# Refining a Nanobody Interface on a Proteasome Alpha Subunit

The target is the proteasome subunit alpha from Armatimonadota.

Target sequence: MITPYDWQEGIGNRAQYIEGKLTQGSPVIAVSLDSGILIYTRRRQSRKIFEVYDRLAFSAVGQQSDVEALRSAAVEFAHQEGFNRSEQDVTIQRLVTALSGPVKKAFSDFSAAPLVSRSLFTEVNESPDTDQFYVLDYDGDYAVSHFSAVVAGTHEQAEAAVTQLQDFDRTLDAAAASEKLRELWKTATEGSDEESKLGDLIEEAMHVDRSTAKENRFRLLEFKS

Starting nanobody, numbered sequentially from its first residue: QVQLVESGGGPVEAGGSLRLSCAASGRTSRIYTMAWFRQAPGKEREFLSVLLIALNFISIADSVKGRFTMSRDPAKITVYLQMNGLKPEDTAVYYCAASSRILLEEYPEAGEYDDWGQGTQVTVSS

Predicted starting complex, target first:
């Protein structure tokens, strides 16, 4: 028999295990610009920033296989919703709300494998103040914000980065903004035990354009070495 | 289409174990969700478990959690239902189902599944 107390202890141990797997993750920083949403991170060999649907992008910190599973599920759900309903019905709210349930059950159900992922979804809209950012955690809980969001290996890293985005110059073009996010990324990871491991990572950034037609909305930025 | 073939059912004594399997063939690349259901005589079809293939996520209904586990063969579209501690009330026809849609609802209705197996009888004697 599992009592409520035994359940609480088991859930806490599971959360601690997942947090341990996440601590070395490279932060993902997203910010609204006048021109669209800019998403910045550093990565090893595999891409971390992806289109999900017309106005939706995805990135995450976590185990590569679990992140890929969540990305694939998000893309498939969005495609099915667009086909069965309409493109306009495929919103970040509908997508994240739908994914929240299975992620929560994977976390709380000891017969299921948890998804070691802290995910960031973005939705570019008519203006910076209507853009939406969802952070979906491994326990299925999610938070919504406007203008910016960060996912990181620790809550402390994410909060530090978000604080430094409060006065971000949204009039910058994508290239100039990415240089600012580069410095913010470095500052947010400064002094962490993982700083030296993250310094060898490859820059990756995607600009999700507010006004461009679908086929040209998503652009990976190029960085000089 | 997709064809589903269940196997592994049969008679078993109370407290015993059985392992059911469901092999999928045909257009298996279009399968995104697989599930186990059962139907006892005179009762409605009961949801038991679901696999969301893209998420590699498996969930078990509360009524059988702790006794039943679902698993998959990573090399092919084959799912299993391991049933331990069987009781006479577990007597039913057990069905495998598949959908070409990713079904994120907690308890997708039986109508959400495109393909069903023929069922395999499990009979638990006291």

No binding was measured for anything described here; the structures and the effects of every substitution are computed predictions.

## CDR3 residue 102 and its CDR2 neighbours

The first variant combined A54G/S59K/I102L. In the baseline, binder residue A54, in CDR2, rested against A73 of the target, a helix residue. S59, also in CDR2, only grazed the target's K105. I102, in CDR3, did more: its side chain lay against A73, E76 and F77 of the target, and its backbone hydrogen-bonded to Q80. The substitutions removed the small side chain at 54, put a positive charge at 59 and exchanged one branched nonpolar residue for another at 102.

The predicted effect was negative, and the baseline stayed as it was. The model gave no dependable placement for the variant, so there are no new contacts to read. A lysine at 59 would probably sit poorly near the target's K105, since like charges repel, but the three substitutions came together and none can be blamed alone.

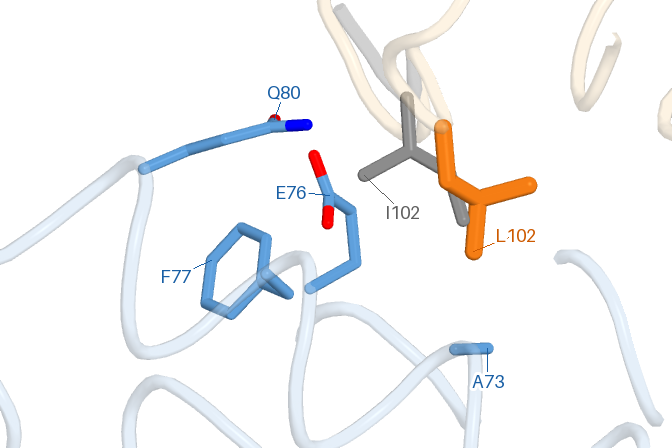
I102L in close-up, with the old side chain in gray, the new one in orange and target residues A73, E76, F77 and Q80 in blue. The close-ups each come from a single predicted structure, whose polar contacts are dashed; the text goes by what most predictions agree on, which may be fewer bonds.

The next variant changed only position 102: I102V. The baseline isoleucine still covered A73, E76 and F77 of the target, with its backbone bonded to Q80. Valine has the same nonpolar, branched character but is one carbon shorter.

Here too the predicted effect was negative, and isoleucine was kept. The binder could not be placed with confidence, so the loss cannot be traced to a particular contact. A likely reason is size: valine offers less nonpolar surface to this part of the helix.

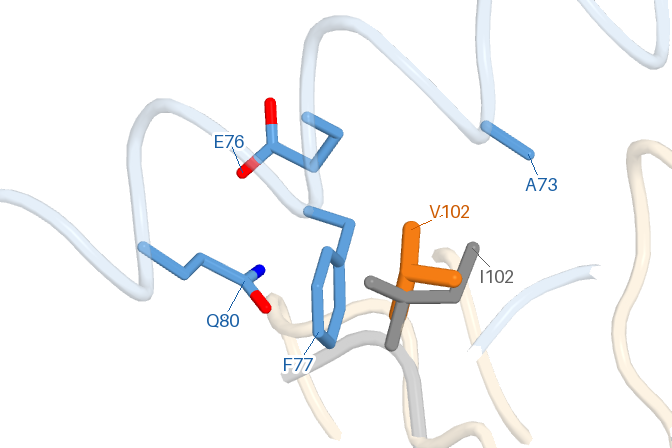
I102V in close-up beside target residues A73, E76, F77 and Q80.

## CDR1 at E76 and the patch around P102

Binder residue Y32 sits in CDR1, where its aromatic ring lay against E76 of the target. Y32V replaced that ring, and its polar hydroxyl, with a small nonpolar side chain.

The predicted effect was strongly negative, so the baseline kept its tyrosine. With no reliable pose for the variant, what V32 would touch is unknown. Valine is smaller than tyrosine and has no polar group to offer the acidic E76, which probably makes it a poor neighbour there.

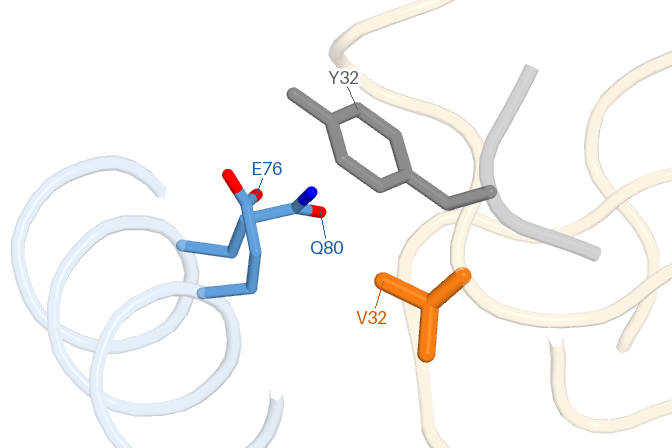
Y32V in close-up beside target residues E76 and Q80.

Another variant joined L52T/S100V/L104F. L52, in CDR2, lay against P102 of the target. L104, in CDR3, reached the same proline and also covered F77, A98 and L99. S100, at the start of the same CDR3 stretch, came only lightly near Q80. The substitutions made position 52 polar, position 100 nonpolar and position 104 aromatic and bulkier.

The outcome was a strongly negative predicted effect, and none of the three was carried forward. The interface was not resolved with any confidence. Threonine's polar hydroxyl may suit the nonpolar surroundings of P102 less well than leucine did, but the variant does not separate that change from the other two.

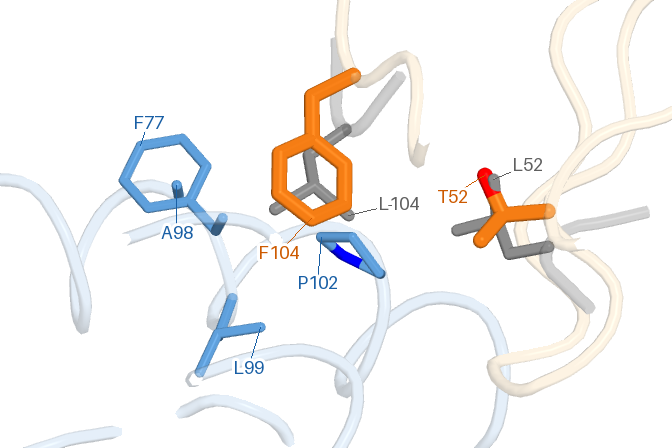
L52T and L104F in close-up beside target residues F77, A98, L99 and P102.

## CDR2 residue 54 and CDR3 residues 101 to 109

The next variant was A54L/R101E/E109Q. A54 still rested on the target's A73. R101, in CDR3, lay along Q80, while E109, further along the same loop, had no steady contact with the target. The substitutions enlarged a nonpolar side chain, reversed a charge and neutralized another.

The predicted effect was strongly positive, and all three substitutions entered the baseline. L54 now covered both A73 and E76 of the target, and E101 kept only a light touch on Q80. Q109, like its predecessor, made no steady contact. The whole binder also shifted: L55 gained P102, while Y32 lost its packing on E76 and L104 let go of F77 and A98. The larger nonpolar surface of L54 probably helped, although its share of the gain was not isolated.

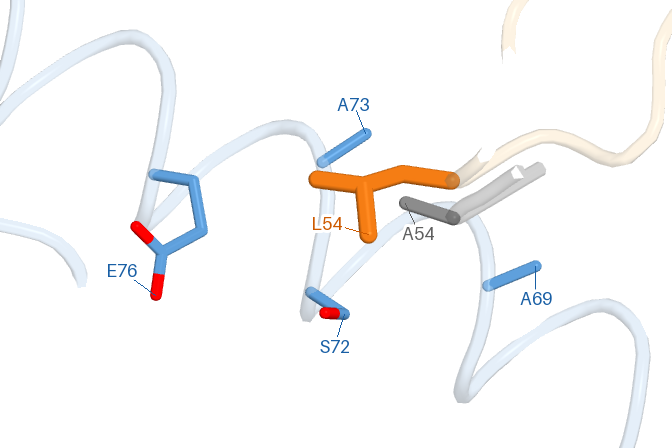
A54L in close-up beside target residues A69, S72, A73 and E76.

I102A then returned to the middle of CDR3. In the model used for this comparison, I102 packed against E76 and Q80 of the target. Alanine keeps the nonpolar character but cuts the side chain back to a single carbon.

The predicted effect was strongly negative, and I102 remained in the baseline. A102 lay against A98 instead of E76 and Q80, and the binder's R30 came near the target's R85, a pairing of like charges. The simplest inference is again size: alanine is too small to fill the space isoleucine occupied.

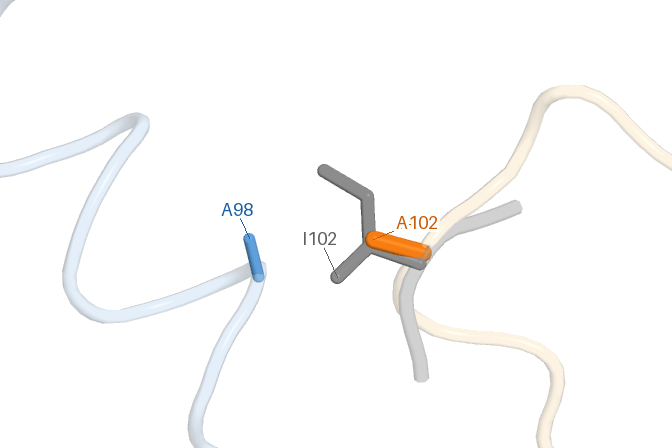
I102A in close-up beside target residue A98, with the old binder laid onto the new pose.

## CDR1 at E76 and CDR3 at K105

Since the shift of the binder, Y32 had only skimmed E76 and Q80 of the target. Y32K exchanged its aromatic ring for a long, flexible side chain with a positive charge.

The predicted effect was positive, and K32 joined the baseline. It packed against E76, and the binder shifted again. L54 gained S72, F57 gained P102 and E101 gained Q80, while L55 gave up P102. The attraction between a positive lysine and the negative E76 is a reasonable explanation, though the wider rearrangement may also have contributed.

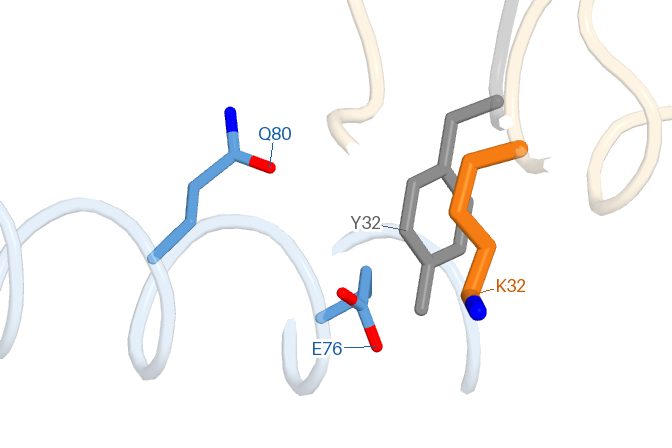
Y32K in close-up beside target residues E76 and Q80.

Y107W concerned the far part of CDR3, where Y107 of the binder came only loosely near K105 of the target. Tryptophan is also aromatic but larger.

This predicted effect was positive as well, and W107 was carried forward. Its side chain packed against both P102 and K105, and the binder's E105 gained contact with A98. In exchange, the salt bridge between the binder's E106 and the target's K105 disappeared. The broader aromatic surface probably made the difference, enough to outweigh the lost charge pair in the prediction.

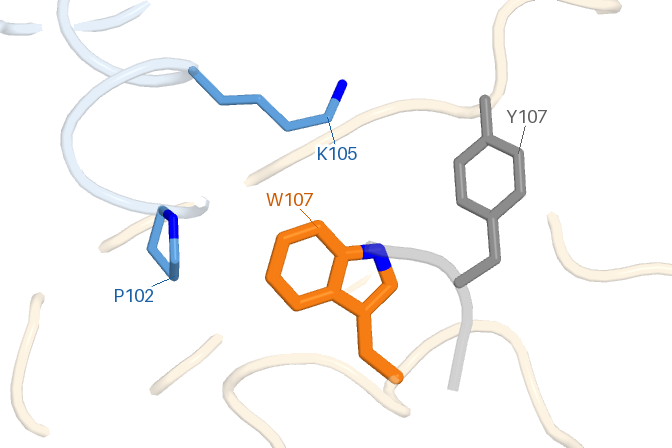
Y107W in close-up beside target residues P102 and K105, with the old binder laid onto the new pose.

K32R then compared two positively charged side chains at the same CDR1 position. The baseline lysine packed on the target's E76; arginine is bulkier and carries its charge over a wider group.

The predicted effect was neutral, and lysine stayed. R32 kept the packing on E76 and added a salt bridge to it, yet the design ranked about the same. Perhaps lysine's positive charge already met most of what E76 favors; the contacts alone do not show why the extra salt bridge brought no gain.

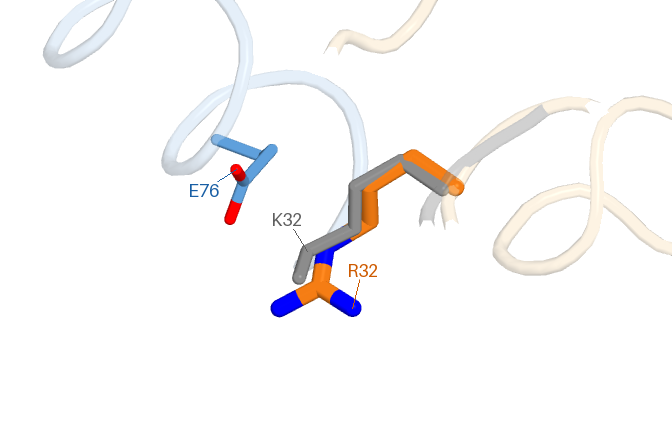
K32R in close-up beside target residue E76.

## CDR2 and CDR3 across the target's helices

In CDR2, L55 of the binder rested on L70 and A73, two nonpolar helix residues of the target. L55E placed a negative charge there.

The predicted effect was strongly negative, and L55 was retained. No trustworthy pose emerged for the variant. A charged carboxylate is costly to bury among nonpolar side chains, which is the probable reason.

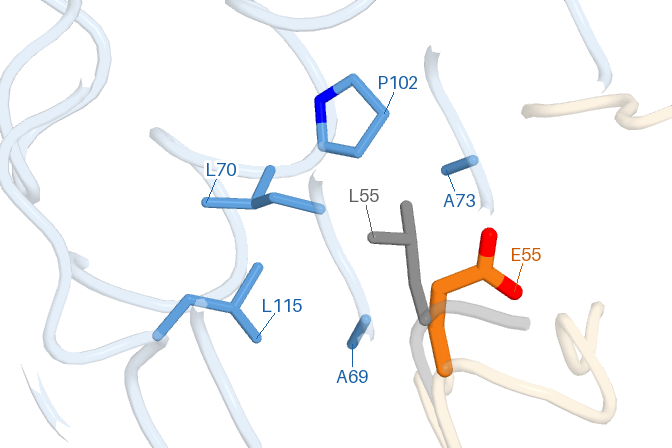
L55E in close-up beside target residues A69, L70, A73, P102 and L115, with the variant laid onto the earlier design's pose.

I102L now appeared by itself, in a baseline that had changed since the opening variant. I102 again lay on A73, E76 and F77 of the target, with its backbone bonded to Q80. Leucine has the same number of carbons, branched at a different point.

The predicted effect was neutral, and the baseline was unchanged. L102 held on to A73, E76 and the backbone hydrogen bond to Q80, but lost its packing on F77. The equal size and nonpolar character of the two residues probably explain the similar ranking.

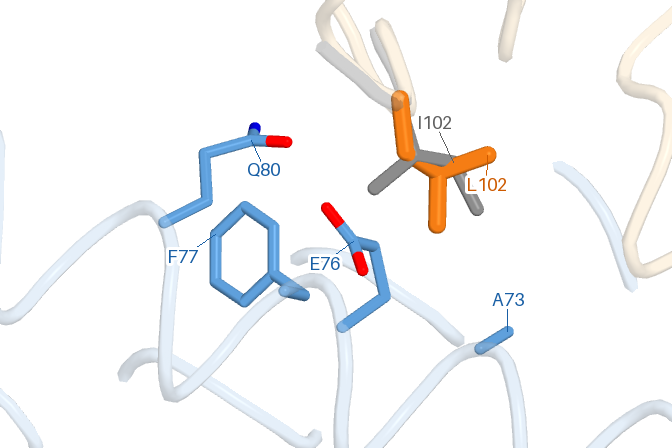
I102L in close-up beside target residues A73, E76, F77 and Q80.

I102K was a different proposition at the same place: a long side chain, but one ending in a positive charge. The baseline contacts were those just described for isoleucine. Would the nearby acidic E76 make lysine welcome?

The predicted effect was strongly negative, and isoleucine stayed. The model did not settle on a clear arrangement. Lysine's charge probably fits badly where the side chain must also lie against the nonpolar A73 and F77.

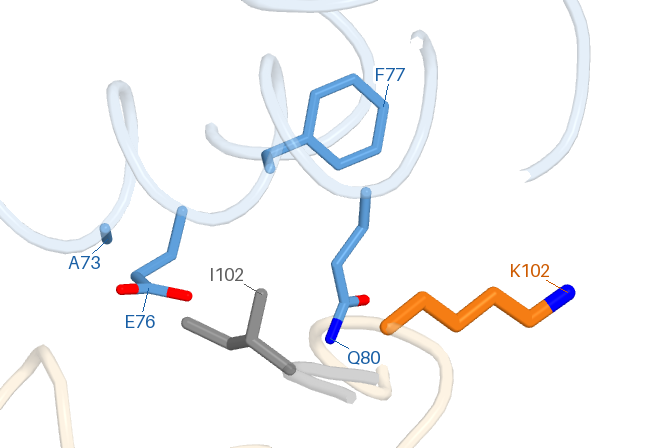
I102K in close-up beside target residues A73, E76, F77 and Q80.

F57, in CDR2, packed on P102, K105 and A106 of the target. F57N replaced its large aromatic ring with a small polar side chain.

The predicted effect was strongly negative, and F57 was kept. N57 still touched P102 and K105, and its side chain formed a hydrogen bond to the backbone of P102, but contact with A106 was gone. Elsewhere, L55 lost L70, K65 lost its salt bridge with D109, and E105 lost A98. The new hydrogen bond apparently did not make up for the missing aromatic surface.

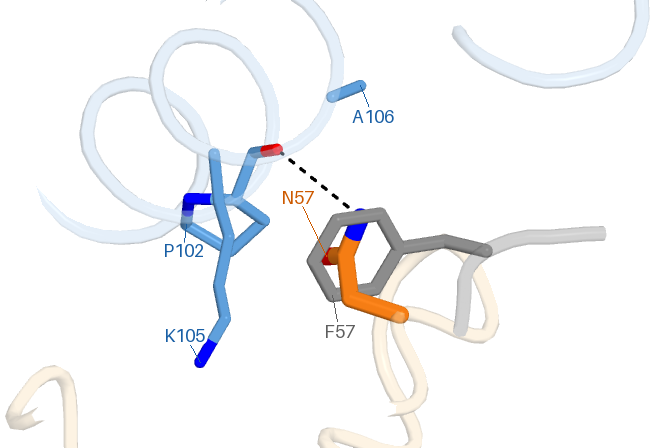
F57N in close-up beside target residues P102, K105 and A106.

## CDR2 residue 54 and CDR3 residues 100 to 105

L54, by now part of the baseline, covered S72, A73 and E76 of the target. L54R swapped this nonpolar side chain for a longer, positively charged one, with the acidic E76 close by.

The predicted effect was strongly negative, and L54 remained. The variant's pose was too uncertain to show where R54 would go. Its charge and bulk probably suit the surface beside A73 poorly, even with E76 nearby.

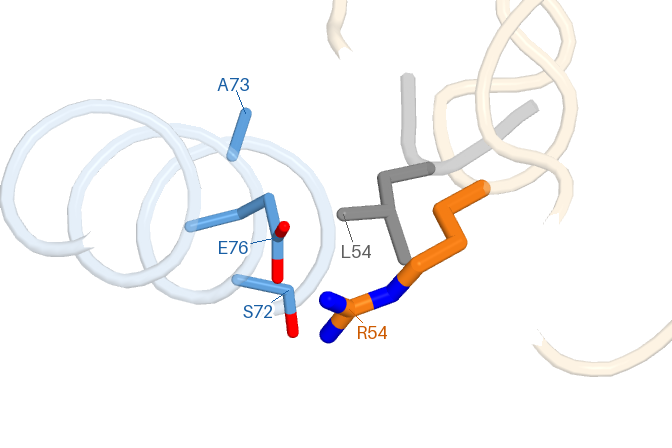
L54R in close-up beside target residues S72, A73 and E76, with the variant laid onto the earlier design's pose.

L55M kept position 55 nonpolar while making its side chain unbranched and more flexible. The baseline leucine rested on L70 and A73 of the target.

The predicted effect was neutral, and leucine stayed. M55 kept A73 and exchanged L70 for P102. Methionine is similar to leucine in size and also nonpolar, so it could plausibly serve the same surface.

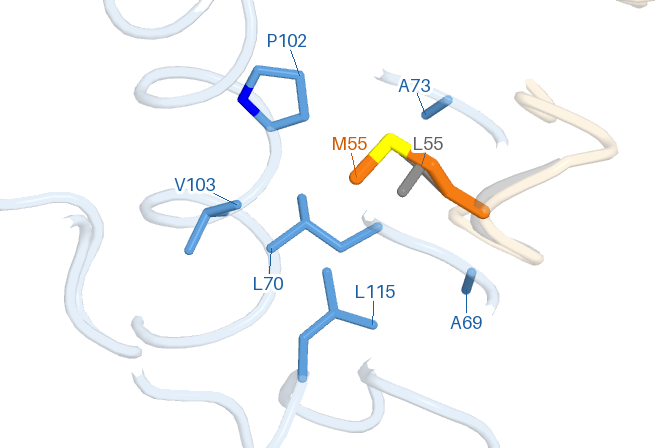
L55M in close-up beside target residues A69, L70, A73, P102, V103 and L115.

S100I/L104I/E105V altered three CDR3 positions together. S100 came only slightly near E76 of the target. L104 packed on F77, A98, L99 and P102, while E105 paired its charge with R94 and lay against A98. All three new side chains were nonpolar and branched.

The predicted effect was negative, and the baseline was left intact. I100 still made only slight contact with E76, I104 kept all of L104's partners, and V105 kept A98 but could not form the salt bridge with R94. L55 gained P102. The lost charge pair is a plausible cause, but the combination does not prove it.

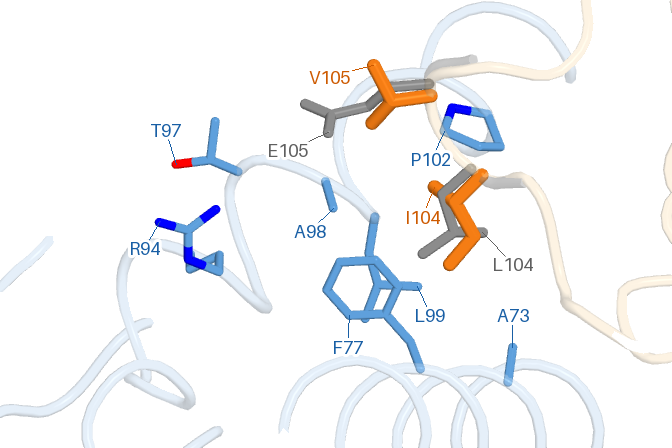
L104I and E105V in close-up beside target residues A73, F77, R94, T97, A98, L99 and P102.

The best design overall was therefore the baseline carrying Y32K/A54L/R101E/Y107W/E109Q. Its predicted effect relative to the starting nanobody was strongly positive, and its modelled interface was confident.

Final nanobody sequence: QVQLVESGGGPVEAGGSLRLSCAASGRTSRIKTMAWFRQAPGKEREFLSVLLILLNFISIADSVKGRFTMSRDPAKITVYLQMNGLKPEDTAVYYCAASSEILLEEWPQAGEYDDWGQGTQVTVSS

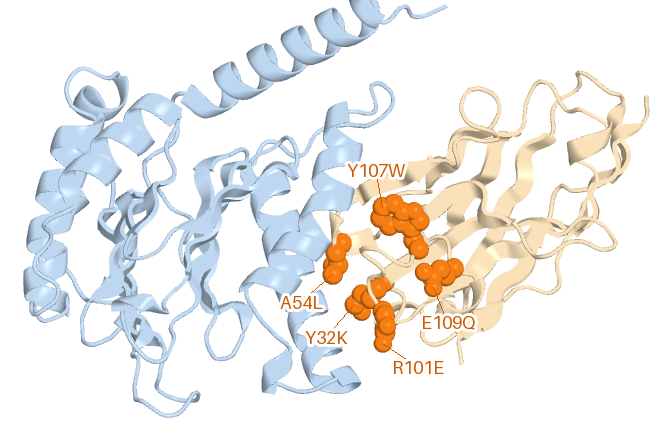
The whole final complex, with the target in pale blue, the binder in pale orange and the side chains that differ from the start as orange spheres.

## What this target wants from a binder

The predictions favor a largely nonpolar binder surface across the target's helices, with charges placed only where they meet a partner. At binder position 102, facing A73, E76 and F77, they favor isoleucine or leucine; valine and alanine appear too small, and lysine is strongly disfavored. Position 55, near L70 and A73, accepts leucine or methionine but not glutamate. At position 54, leucine is favored over arginine, although its advantage over alanine was seen only alongside other substitutions.

Around P102 and K105, the predictions favor aromatic side chains at positions 57 and 107: phenylalanine over asparagine at the first, tryptophan over tyrosine at the second. Leucines at 52 and 104 complete this nonpolar contact, but their replacements were tried only in combinations, so their separate importance is less certain.

Beside the acidic E76, position 32 favors a positive charge, with lysine and arginine about equal. That preference is local: positive side chains at 54 and 102 fared badly although E76 lies close to both. Glutamate at 105, paired with the target's R94, seems worth keeping, as does K65 opposite D109, though neither was tested alone. The contributions of E101 and Q109 also remain unseparated.

What the predictions advise against is shrinking the side chain at 102, burying charge at 54, 55 or 102, or giving up the aromatic ring at 57 for a single hydrogen bond.